# Designing a nanobody against a copper-binding protein

The target is a copper-binding protein from Alphaproteobacteria, and the sequence may represent just one of its domains.

Target sequence: MKFAFALVASLAIVGAAQAQDHGGHGGHAGHEASAAAVEGIGVVRAIDAKKASITINHEPIKALNWPQMTMPFKVSDPAVLANVKVGAKVRFTLKDKKITAIRPF

Starting nanobody: QVQLVESGGGSVQAGGSLRLSCAASGRTSSILSIAWFRQAPGKERENVAVISWSSGSTYYAESVKGRFTISRDNAKNTVYLQMNSLKPEDTAVYYCAAMNFDPDSDDGDDWNEYWGQGTQVTVSS

Co-folded model of the target and the binder:
Amino acid sequence: MKFAFALVASLAIVGAAQAQDHGGHGGHAGHEASAAAVEGIGVVRAIDAKKASITINHEPIKALNWPQMTMPFKVSDPAVLANVKVGAKVRFTLKDKKITAIRPF
Amino acid sequence: QVQLVESGGGSVQAGGSLRLSCAASGRTSSILSIAWFRQAPGKERENVAVISWSSGSTYYAESVKGRFTISRDNAKNTVYLQMNSLKPEDTAVYYCAAMNFDPDSDDGDDWNEYWGQGTQVTVSS
């Protein structure tokens, strides 16, 4: 019996599967959703490049029923940290417990 | 590494109140948040409320807003769910869950989840 309240992509969140070239046709919108991606917003509090980790004070994330909190995240690819600085307000994409994208707010 | 013990469940008439407790022990310094979930027979488990350990900020499911309050006490290792204006549809097993970050994990998982055994709440009309 498992409910992961840290990103449970198994339920309410839908992300585009990788994979299909998308011609903008309604029938083509049947891309399989893998674990759904969730968007977050927050202020970077710390970066640990050696552990590929970033600590963010994020605003509430309704899709996850998360209130505002400061917590660490692993990144899926250390390259996503390349242009990120402590103190920056960022948008981030969370999938499978990891940040897959970070960009300026 | 975190143990959670729920208490305070029981039977109550509609319109009544109950207070659930979730006592956390073990490696509590790494707790990120504590949540209450519930599961009624034949239904999926649902998140009811969450409290952030760092900020004290809260989140509530729409079905309980204004009736339930999540809080933590001065001991900082115990979380409460005050349930007011109870309805028969609040009947469920209530679970306390903790999200904890393990700073020593190199396995790629950043968060661990710990669950209590659940406490029954029954609201009769």
């Amino acid at each position: 019996m498992k409910f992961a309240f840290a990103l449970v992509a198994s339920l309410a969140i839908v992300g585009a599967a990788q994979a299909q070239d998308h011609g903008g046709h309604g029938g083509h919108a049947g891309h399989e959703a893998s674990a759904a991606a969730v968007e977050g917003i927050g202020v970077v509090r710390a970066i640990d490049a050696k552990k590929a980790s970033i600590t963010i004070n994020h605003e509430p994330i309704k899709a996850l029923n998360w209130p505002q909190m400061t917590m660490p995240f692993k990144v899926s690819d250390p390259a996503v940290l390349a242009n990120v600085k402590v103190g920056a307000k960022v948008r981030f994409t969370l999938k499978d417990k990891k940040i897959t994208a970070i960009r300026p707010f | 590494q975190v143990q959670l013990v729920e208490s305070g469940g029981g039977s109550v008439q509609a319109g009544g109140s109950l207070r659930l407790s979730c006592a956390a022990s073990g490696r509590t310094s790494s707790i990120l948040s504590i949540a209450w979930f519930r599961q009624a027979p034949g239904k999926e488990r649902e998140n009811v409320a969450v409290i952030s350990w760092s900020s004290g900020s809260t989140y509530y499911a729409e079905s309980v807003k204004g009736r339930f309050t999540i809080s933590r006490d001065n001991a900082k290792n115990t979380v409460y769910l005050q349930m007011n204006s109870l309805k028969p549809e609040d009947t469920a097993v209530y679970y306390c869950a903790a999200m904890n970050f393990d700073p020593d994990s190199d396995d790629g998982d950043d968060w661990n989840e710990y669950w209590g055994q659940g406490t029954q709440v029954t609201v009769s009309s």

The site centres on the target's N65 to K74, which runs from a loop into a strand, together with its nearby K97. It offers nonpolar side chains, exposed backbone and positively charged lysines.

All structures and binding outcomes here are computed, not measured. Numbering runs sequentially along each chain, without an antibody numbering scheme. Mutations are always in the binder, and each design is compared with the parent sequence, the best one so far.

## 1. CDR2 and CDR3 together

With T58→V, Y59→K and D110→F in place, predicted binding is far weaker than for the starting sequence. In that parent, T58 grazes target P67, Y59 hydrogen-bonds to target N65 and rests against P67, and D110 forms a salt bridge with target K74. Losing the ring or the acid could be costly, but the variant has no reliable placement from which to judge. The parent stays.

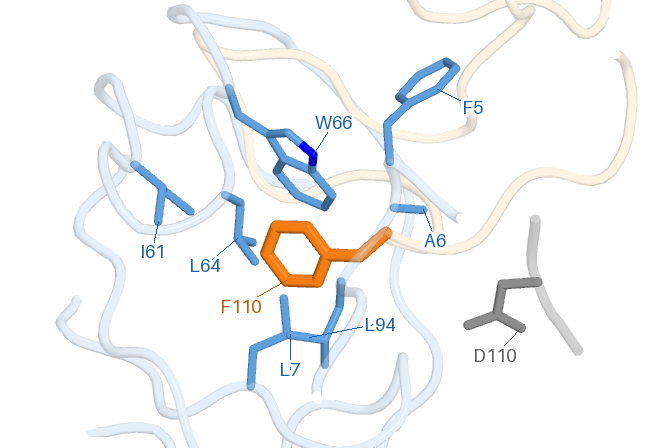
D110→F overlaid on the parent's pose near target F5, L64 and W66, with the old side chain gray, the new one orange and target residues blue. Dashes in these pictures mark polar contacts in a single prediction; the discussion ignores those that don't recur across predictions.

## 2. Two serines

Here is the call for S52→A and S105→D: predicted binding is up. In CDR2, position 52 trades a hydrogen bond to the target's Q68 backbone for contact with its M69, a plausible partner for a methyl group. CDR3 position 105 makes no lasting contact before or after. The gain cannot be divided between the mutations, and both enter the parent sequence.

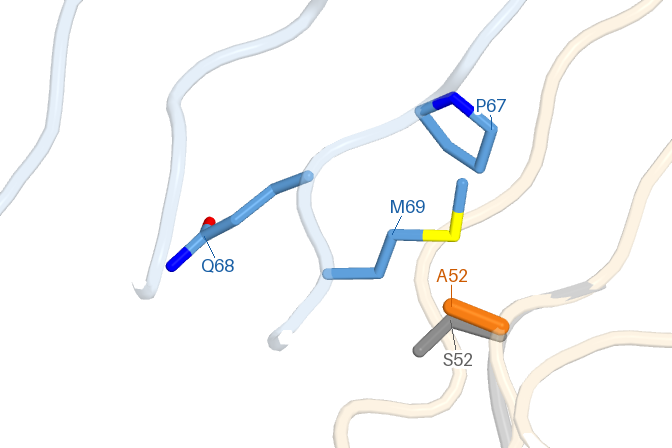
S52→A beside target P67, Q68 and M69.

## 3. A more positive binder

Incorporating S57→R, Y59→K and D109→N is expected to reduce affinity sharply. R57 still meets target Q68, but K59 loses the tyrosine's hydrogen bond to target N65. In CDR3, N109 gives up salt bridges to target K97 and K98. All three mutations make the binder more positive, which may suit this lysine-bearing site poorly. None is kept.

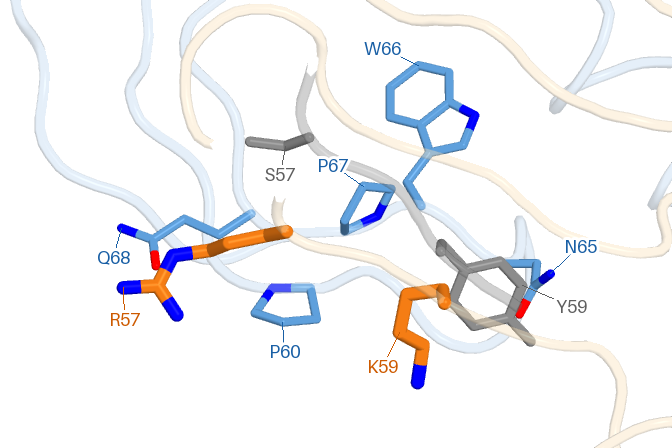
Y59→K and S57→R beside target N65, W66, P67 and Q68.

## 4. CDR3 position 112

The predicted effect of N112→Y on affinity is beneficial. The asparagine only brushes target K97, and the tyrosine only brushes target W66, so direct contact explains little. The benefit may come from a repositioning of the binder: its P103 and D110 gain backbone hydrogen bonds to target K74 and K97, and its W111 regains target F73. Y112 joins the parent sequence.

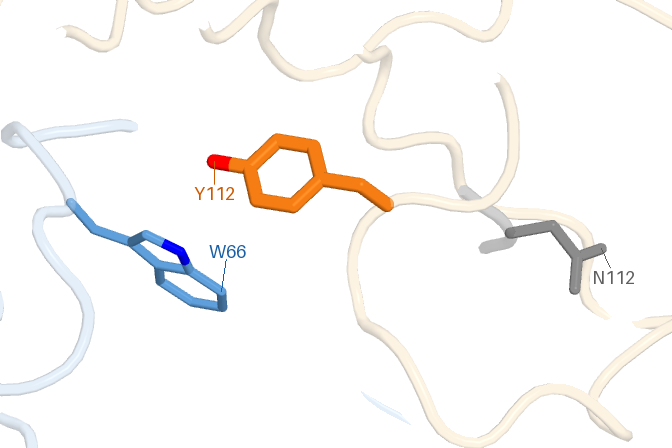
N112→Y near target W66.

## 5. Two tyrosines

With Y59→F and Y112→Q in place, modelled binding is much weaker than for the parent. F59 keeps target N65 and P67 but loses K62 and W66, while Q112 makes no steady contact. The binder moves, and the backbone hydrogen bonds gained in design 4 disappear. This fits an indirect role for Y112, though F59 may share the blame. Both tyrosines stay.

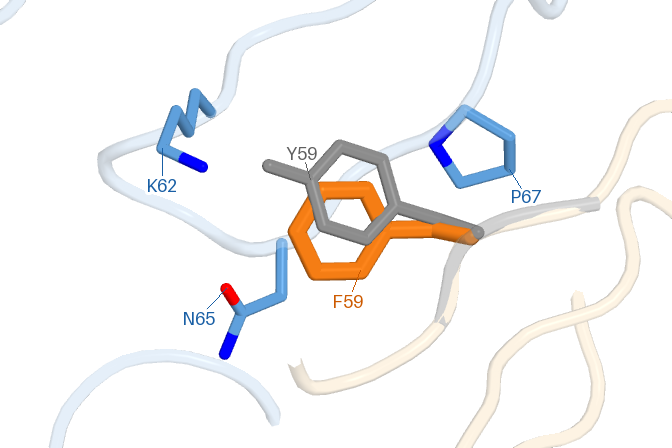
Y59→F near target K62, N65 and P67.

## 6. CDR3 positions 101 and 109

For F101→S and D109→Y, predicted binding is flat. S101 keeps target P72 but loses K74, suggesting that the large ring is dispensable. D109 only skims target K97 in this parent, so it has little to lose, and Y109 adds only glancing contacts. The parent is unchanged.

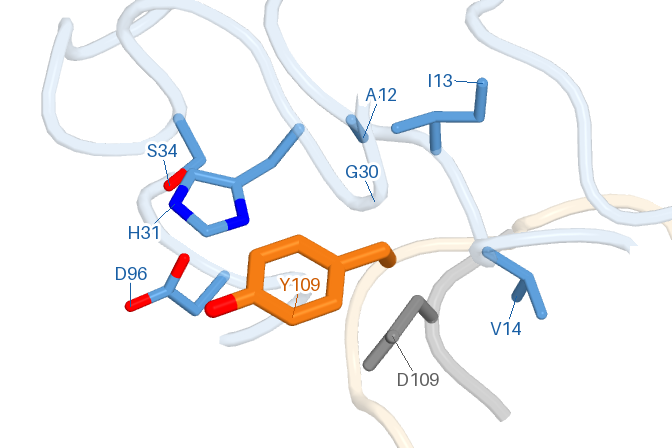
D109→Y near target A12, G30 and D96.

## 7. All three loops

Incorporating L32→I, Y59→W and G108→A is predicted to boost affinity. In CDR1, I32 adds target M69 to the leucine's contacts with M71 and P72. W59 covers target N65 and P67, losing K62 and W66, though its broad ring plausibly suits the proline. A108 loses glycine's backbone hydrogen bond to target K97, while binder S57 gains one to the target's Q68 backbone. No mutation can be credited alone, and all three enter the parent sequence.

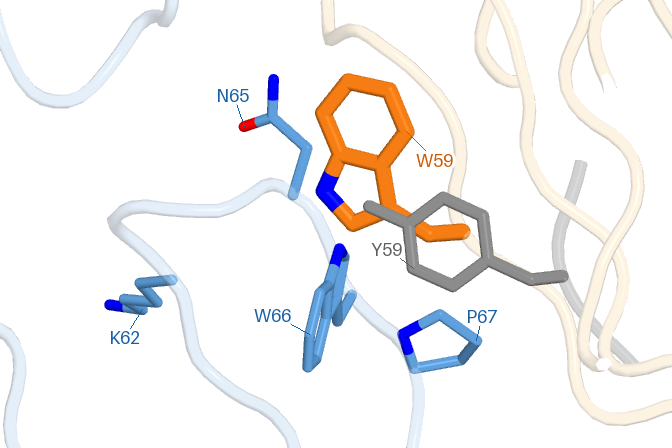
Y59→W beside target K62, N65, W66 and P67.

## 8. CDR3 position 106

No effect on affinity is expected from D106→W. The aspartate's salt bridge with target K74 is replaced by a ring that lies against K74 and K98 and hydrogen-bonds to the K97 backbone. Lysine has both a charged tip and a nonpolar stem, so the two modes of contact may be worth about the same. D106 stays.

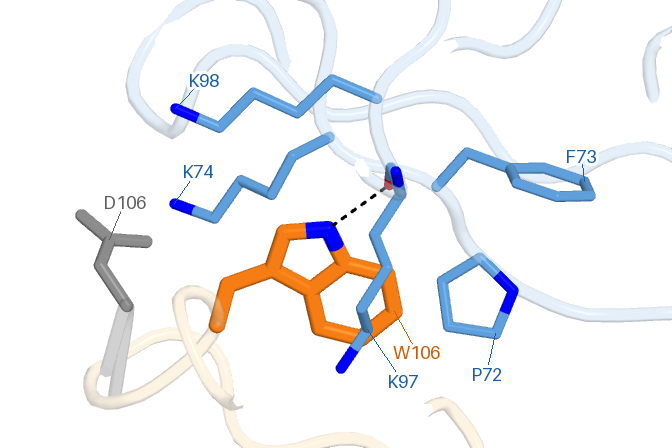
D106→W beside target K74, K97 and K98.

## 9. CDR1 position 32

With I32→L in place, predicted binding is about the same as for the parent. Leucine loses target M69 but keeps M71 and P72. Either aliphatic shape seems adequate, which suggests that the gain in design 7 owes more to its other mutations. I32 is retained.

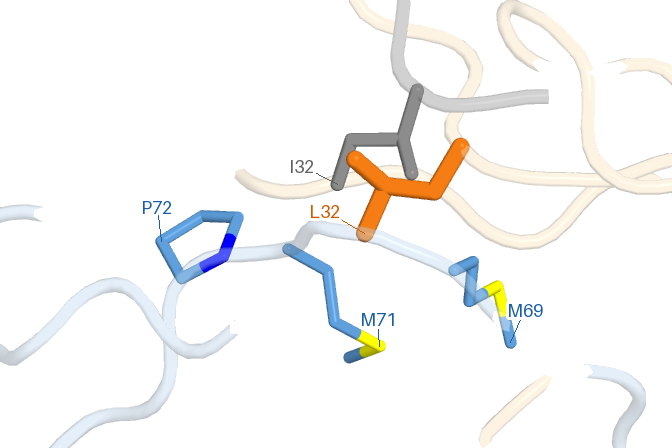
I32→L beside target M69, M71 and P72.

## 10. Positions 50 and 110

The call for V50→W and D110→V is that predicted binding falls steeply. In CDR2, W50 adds target W66 to valine's contact with P67. V110 loses a backbone hydrogen bond to target K97 and lies along P72, F73 and K74, while binder F101 loses the latter two. The added bulk or the lost acid may unseat the loops despite these new contacts. The parent stays.

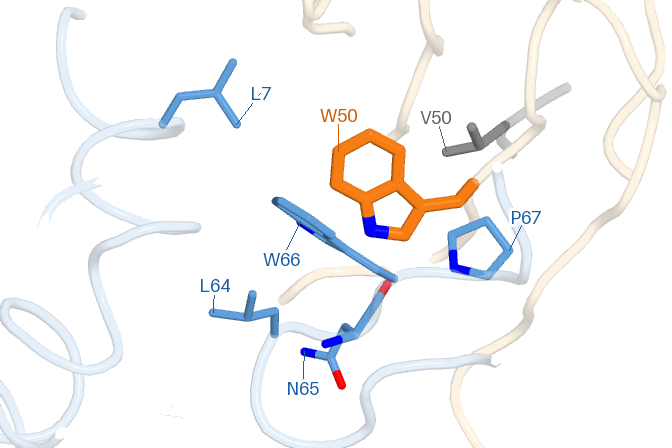
V50→W beside target L64, N65, W66 and P67.

## 11. CDR3 position 101

Incorporating F101→E is not expected to alter affinity. Glutamate keeps target P72 but loses F73 and K74. Binder M99 and W111 pick up target M69 and M71, respectively, perhaps compensating. As in design 6, the ring appears optional, but F101 remains in the parent.

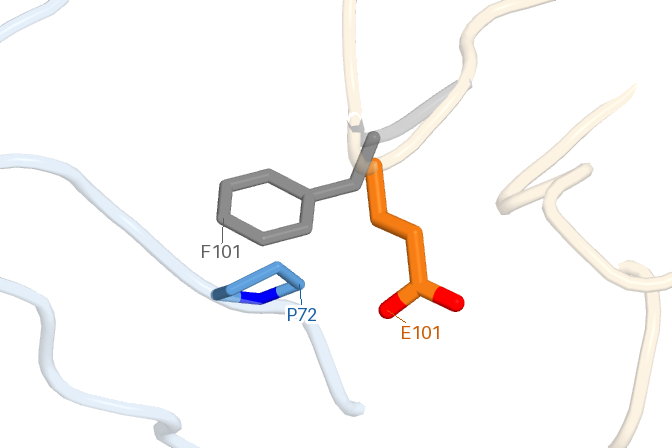
F101→E beside target P72.

## 12. Positions 33 and 105

The predicted effect of S33→D and D105→E is strongly detrimental. In the parent, CDR1 residue S33 grazes target M69, and D105 makes a backbone hydrogen bond to target K74. A charge beside methionine could be unfavorable, but the variant cannot be placed with confidence, so the cause is unresolved. Neither mutation is kept.

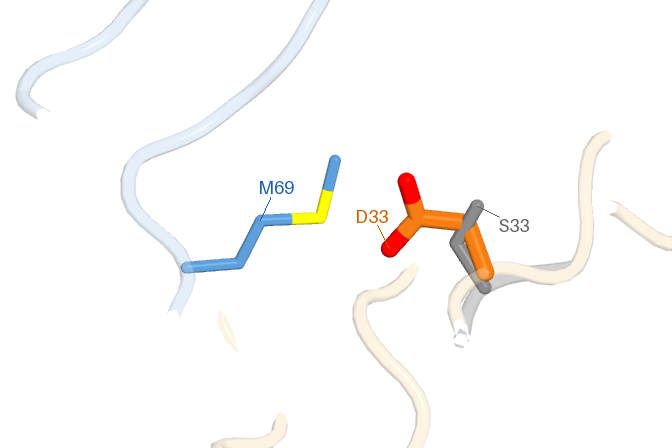
S33→D overlaid on the parent's pose near target M69.

## 13. Three CDR3 positions

With D105→Y, A108→E and E113→W in place, modelled binding is far weaker than for the parent. Y105 loses the backbone hydrogen bond to target K74, E108 loses a faint contact with target K97, and position 113 has no steady partner either way. Binder D110 also loses its backbone bond to K97, so a disturbed CDR3 is a plausible cause. The parent stays.

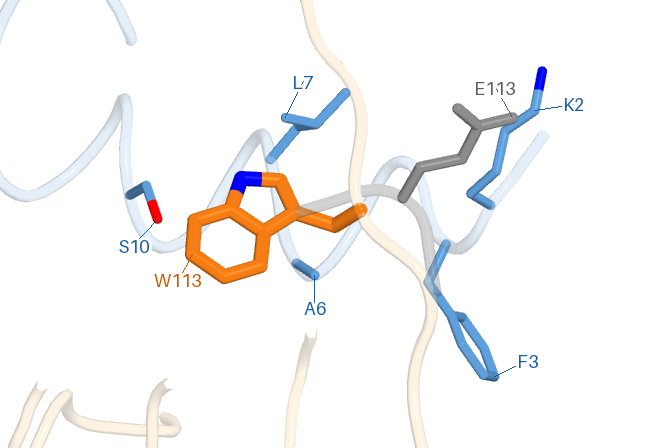
E113→W near target F3, A6 and L7.

## 14. Positions 32 and 59

For I32→W and W59→Y, predicted binding is down. W32 keeps target M71 and P72 but not M69. Y59 hydrogen-bonds to target N65, yet binder S57 loses target P67 and its bond to the Q68 backbone. Too much bulk at 32, a smaller ring at 59, or both could be responsible. I32 and W59 stay.

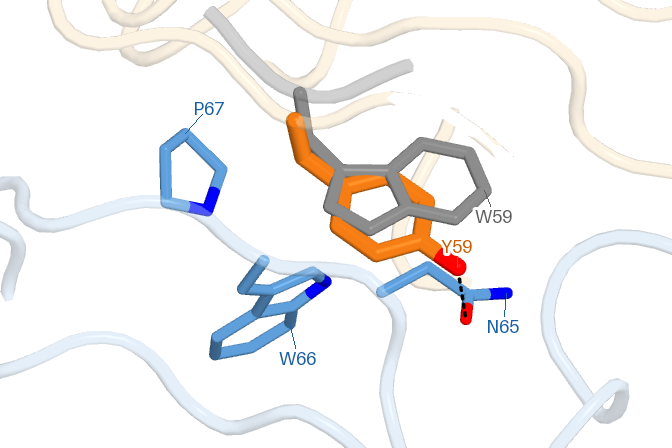
W59→Y beside target N65, W66 and P67.

## 15. CDR2 position 58

Incorporating T58→S should leave predicted affinity unchanged. Both residues make only marginal contact with target P67, so threonine's methyl group seems to contribute little. The parent keeps T58.

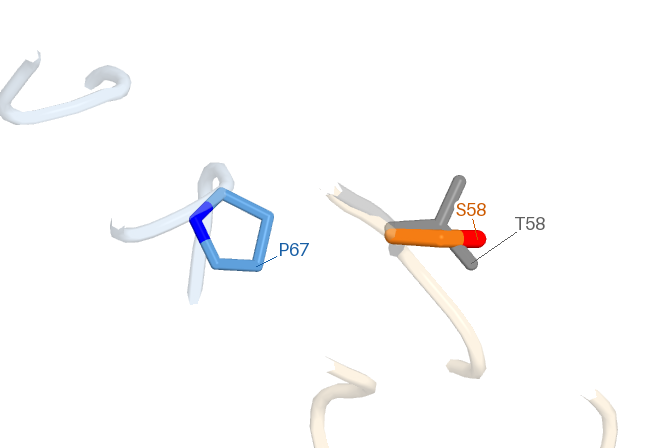
T58→S near target P67.

## 16. Positions 57 and 108

No effect on affinity is expected from S57→E and A108→V. E57 keeps target P67 but loses the hydrogen bond to the Q68 backbone, which suggests that this bond is not essential. V108, like alanine, just skims target K97. Neither is adopted.

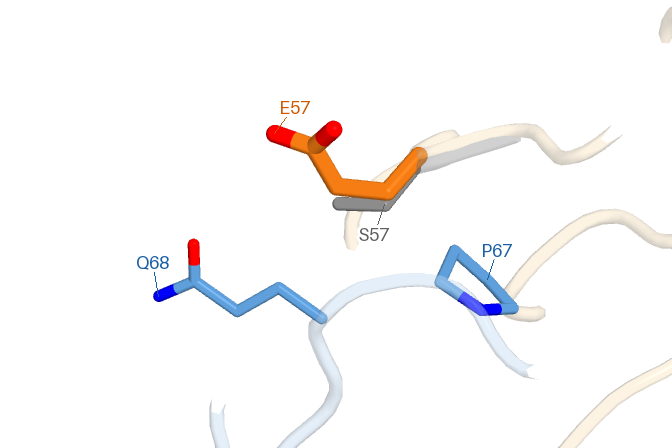
S57→E beside target P67 and Q68.

## 17. CDR2 position 55

With S55→G in place, predicted binding roughly matches the parent's. Serine only brushes target Q68, so glycine sacrifices little. Binder D106 gains a salt bridge to target K98 without a net benefit, and S55 stays.

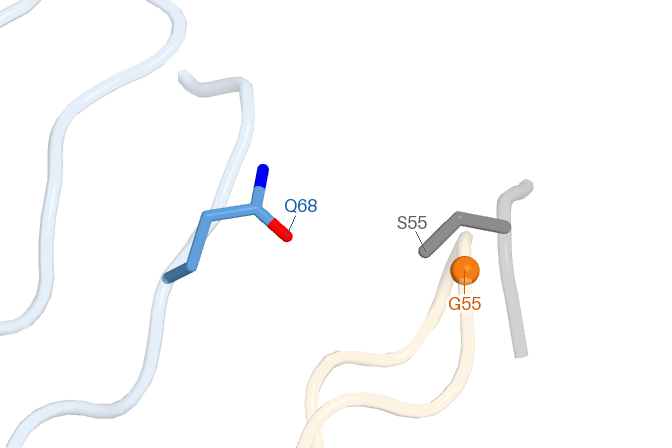
S55→G near target Q68.

## What this target wants

Design 7 is the best overall, carrying L32→I, S52→A, Y59→W, S105→D, G108→A and N112→Y. It is predicted to bind far better than the starting nanobody, with a confidently modelled interface.

Final sequence: QVQLVESGGGSVQAGGSLRLSCAASGRTSSIISIAWFRQAPGKERENVAVIAWSSGSTWYAESVKGRFTISRDNAKNTVYLQMNSLKPEDTAVYYCAAMNFDPDDDDADDWYEYWGQGTQVTVSS

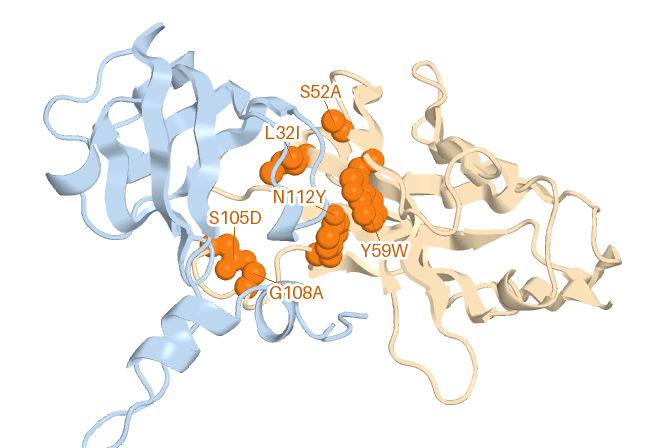
The final complex, with the target pale blue, the binder pale orange and side chains that differ from the start as orange spheres.

The predictions favor nonpolar cover for the target's N65 to P72 stretch. In the binder, that means isoleucine or leucine at 32 against M71 and P72, compact V50 and A52 against P67 and M69, and tryptophan at 59 over N65 and P67. Support for the CDR2 choices comes only from combined mutations.

In CDR3, M99 and W111 meet target W66, and W111 also reaches F73 and K97, although neither binder residue is tested by mutation. P103, D105 and D110 make backbone hydrogen bonds to target K74 and K97. Tyrosine at 112 is the only mutation with an isolated predicted benefit, and it probably acts indirectly. Binder positions 55, 58, 101 and 106 tolerate the replacements tried.

The predictions argue against lysine at binder position 59, hydrophobic replacements for D110, and the combinations that introduce an acid at 33, introduce tryptophan at 32 or 50, or replace D105 or Y112. Each of these warnings comes from designs with several mutations, so none identifies a single culprit.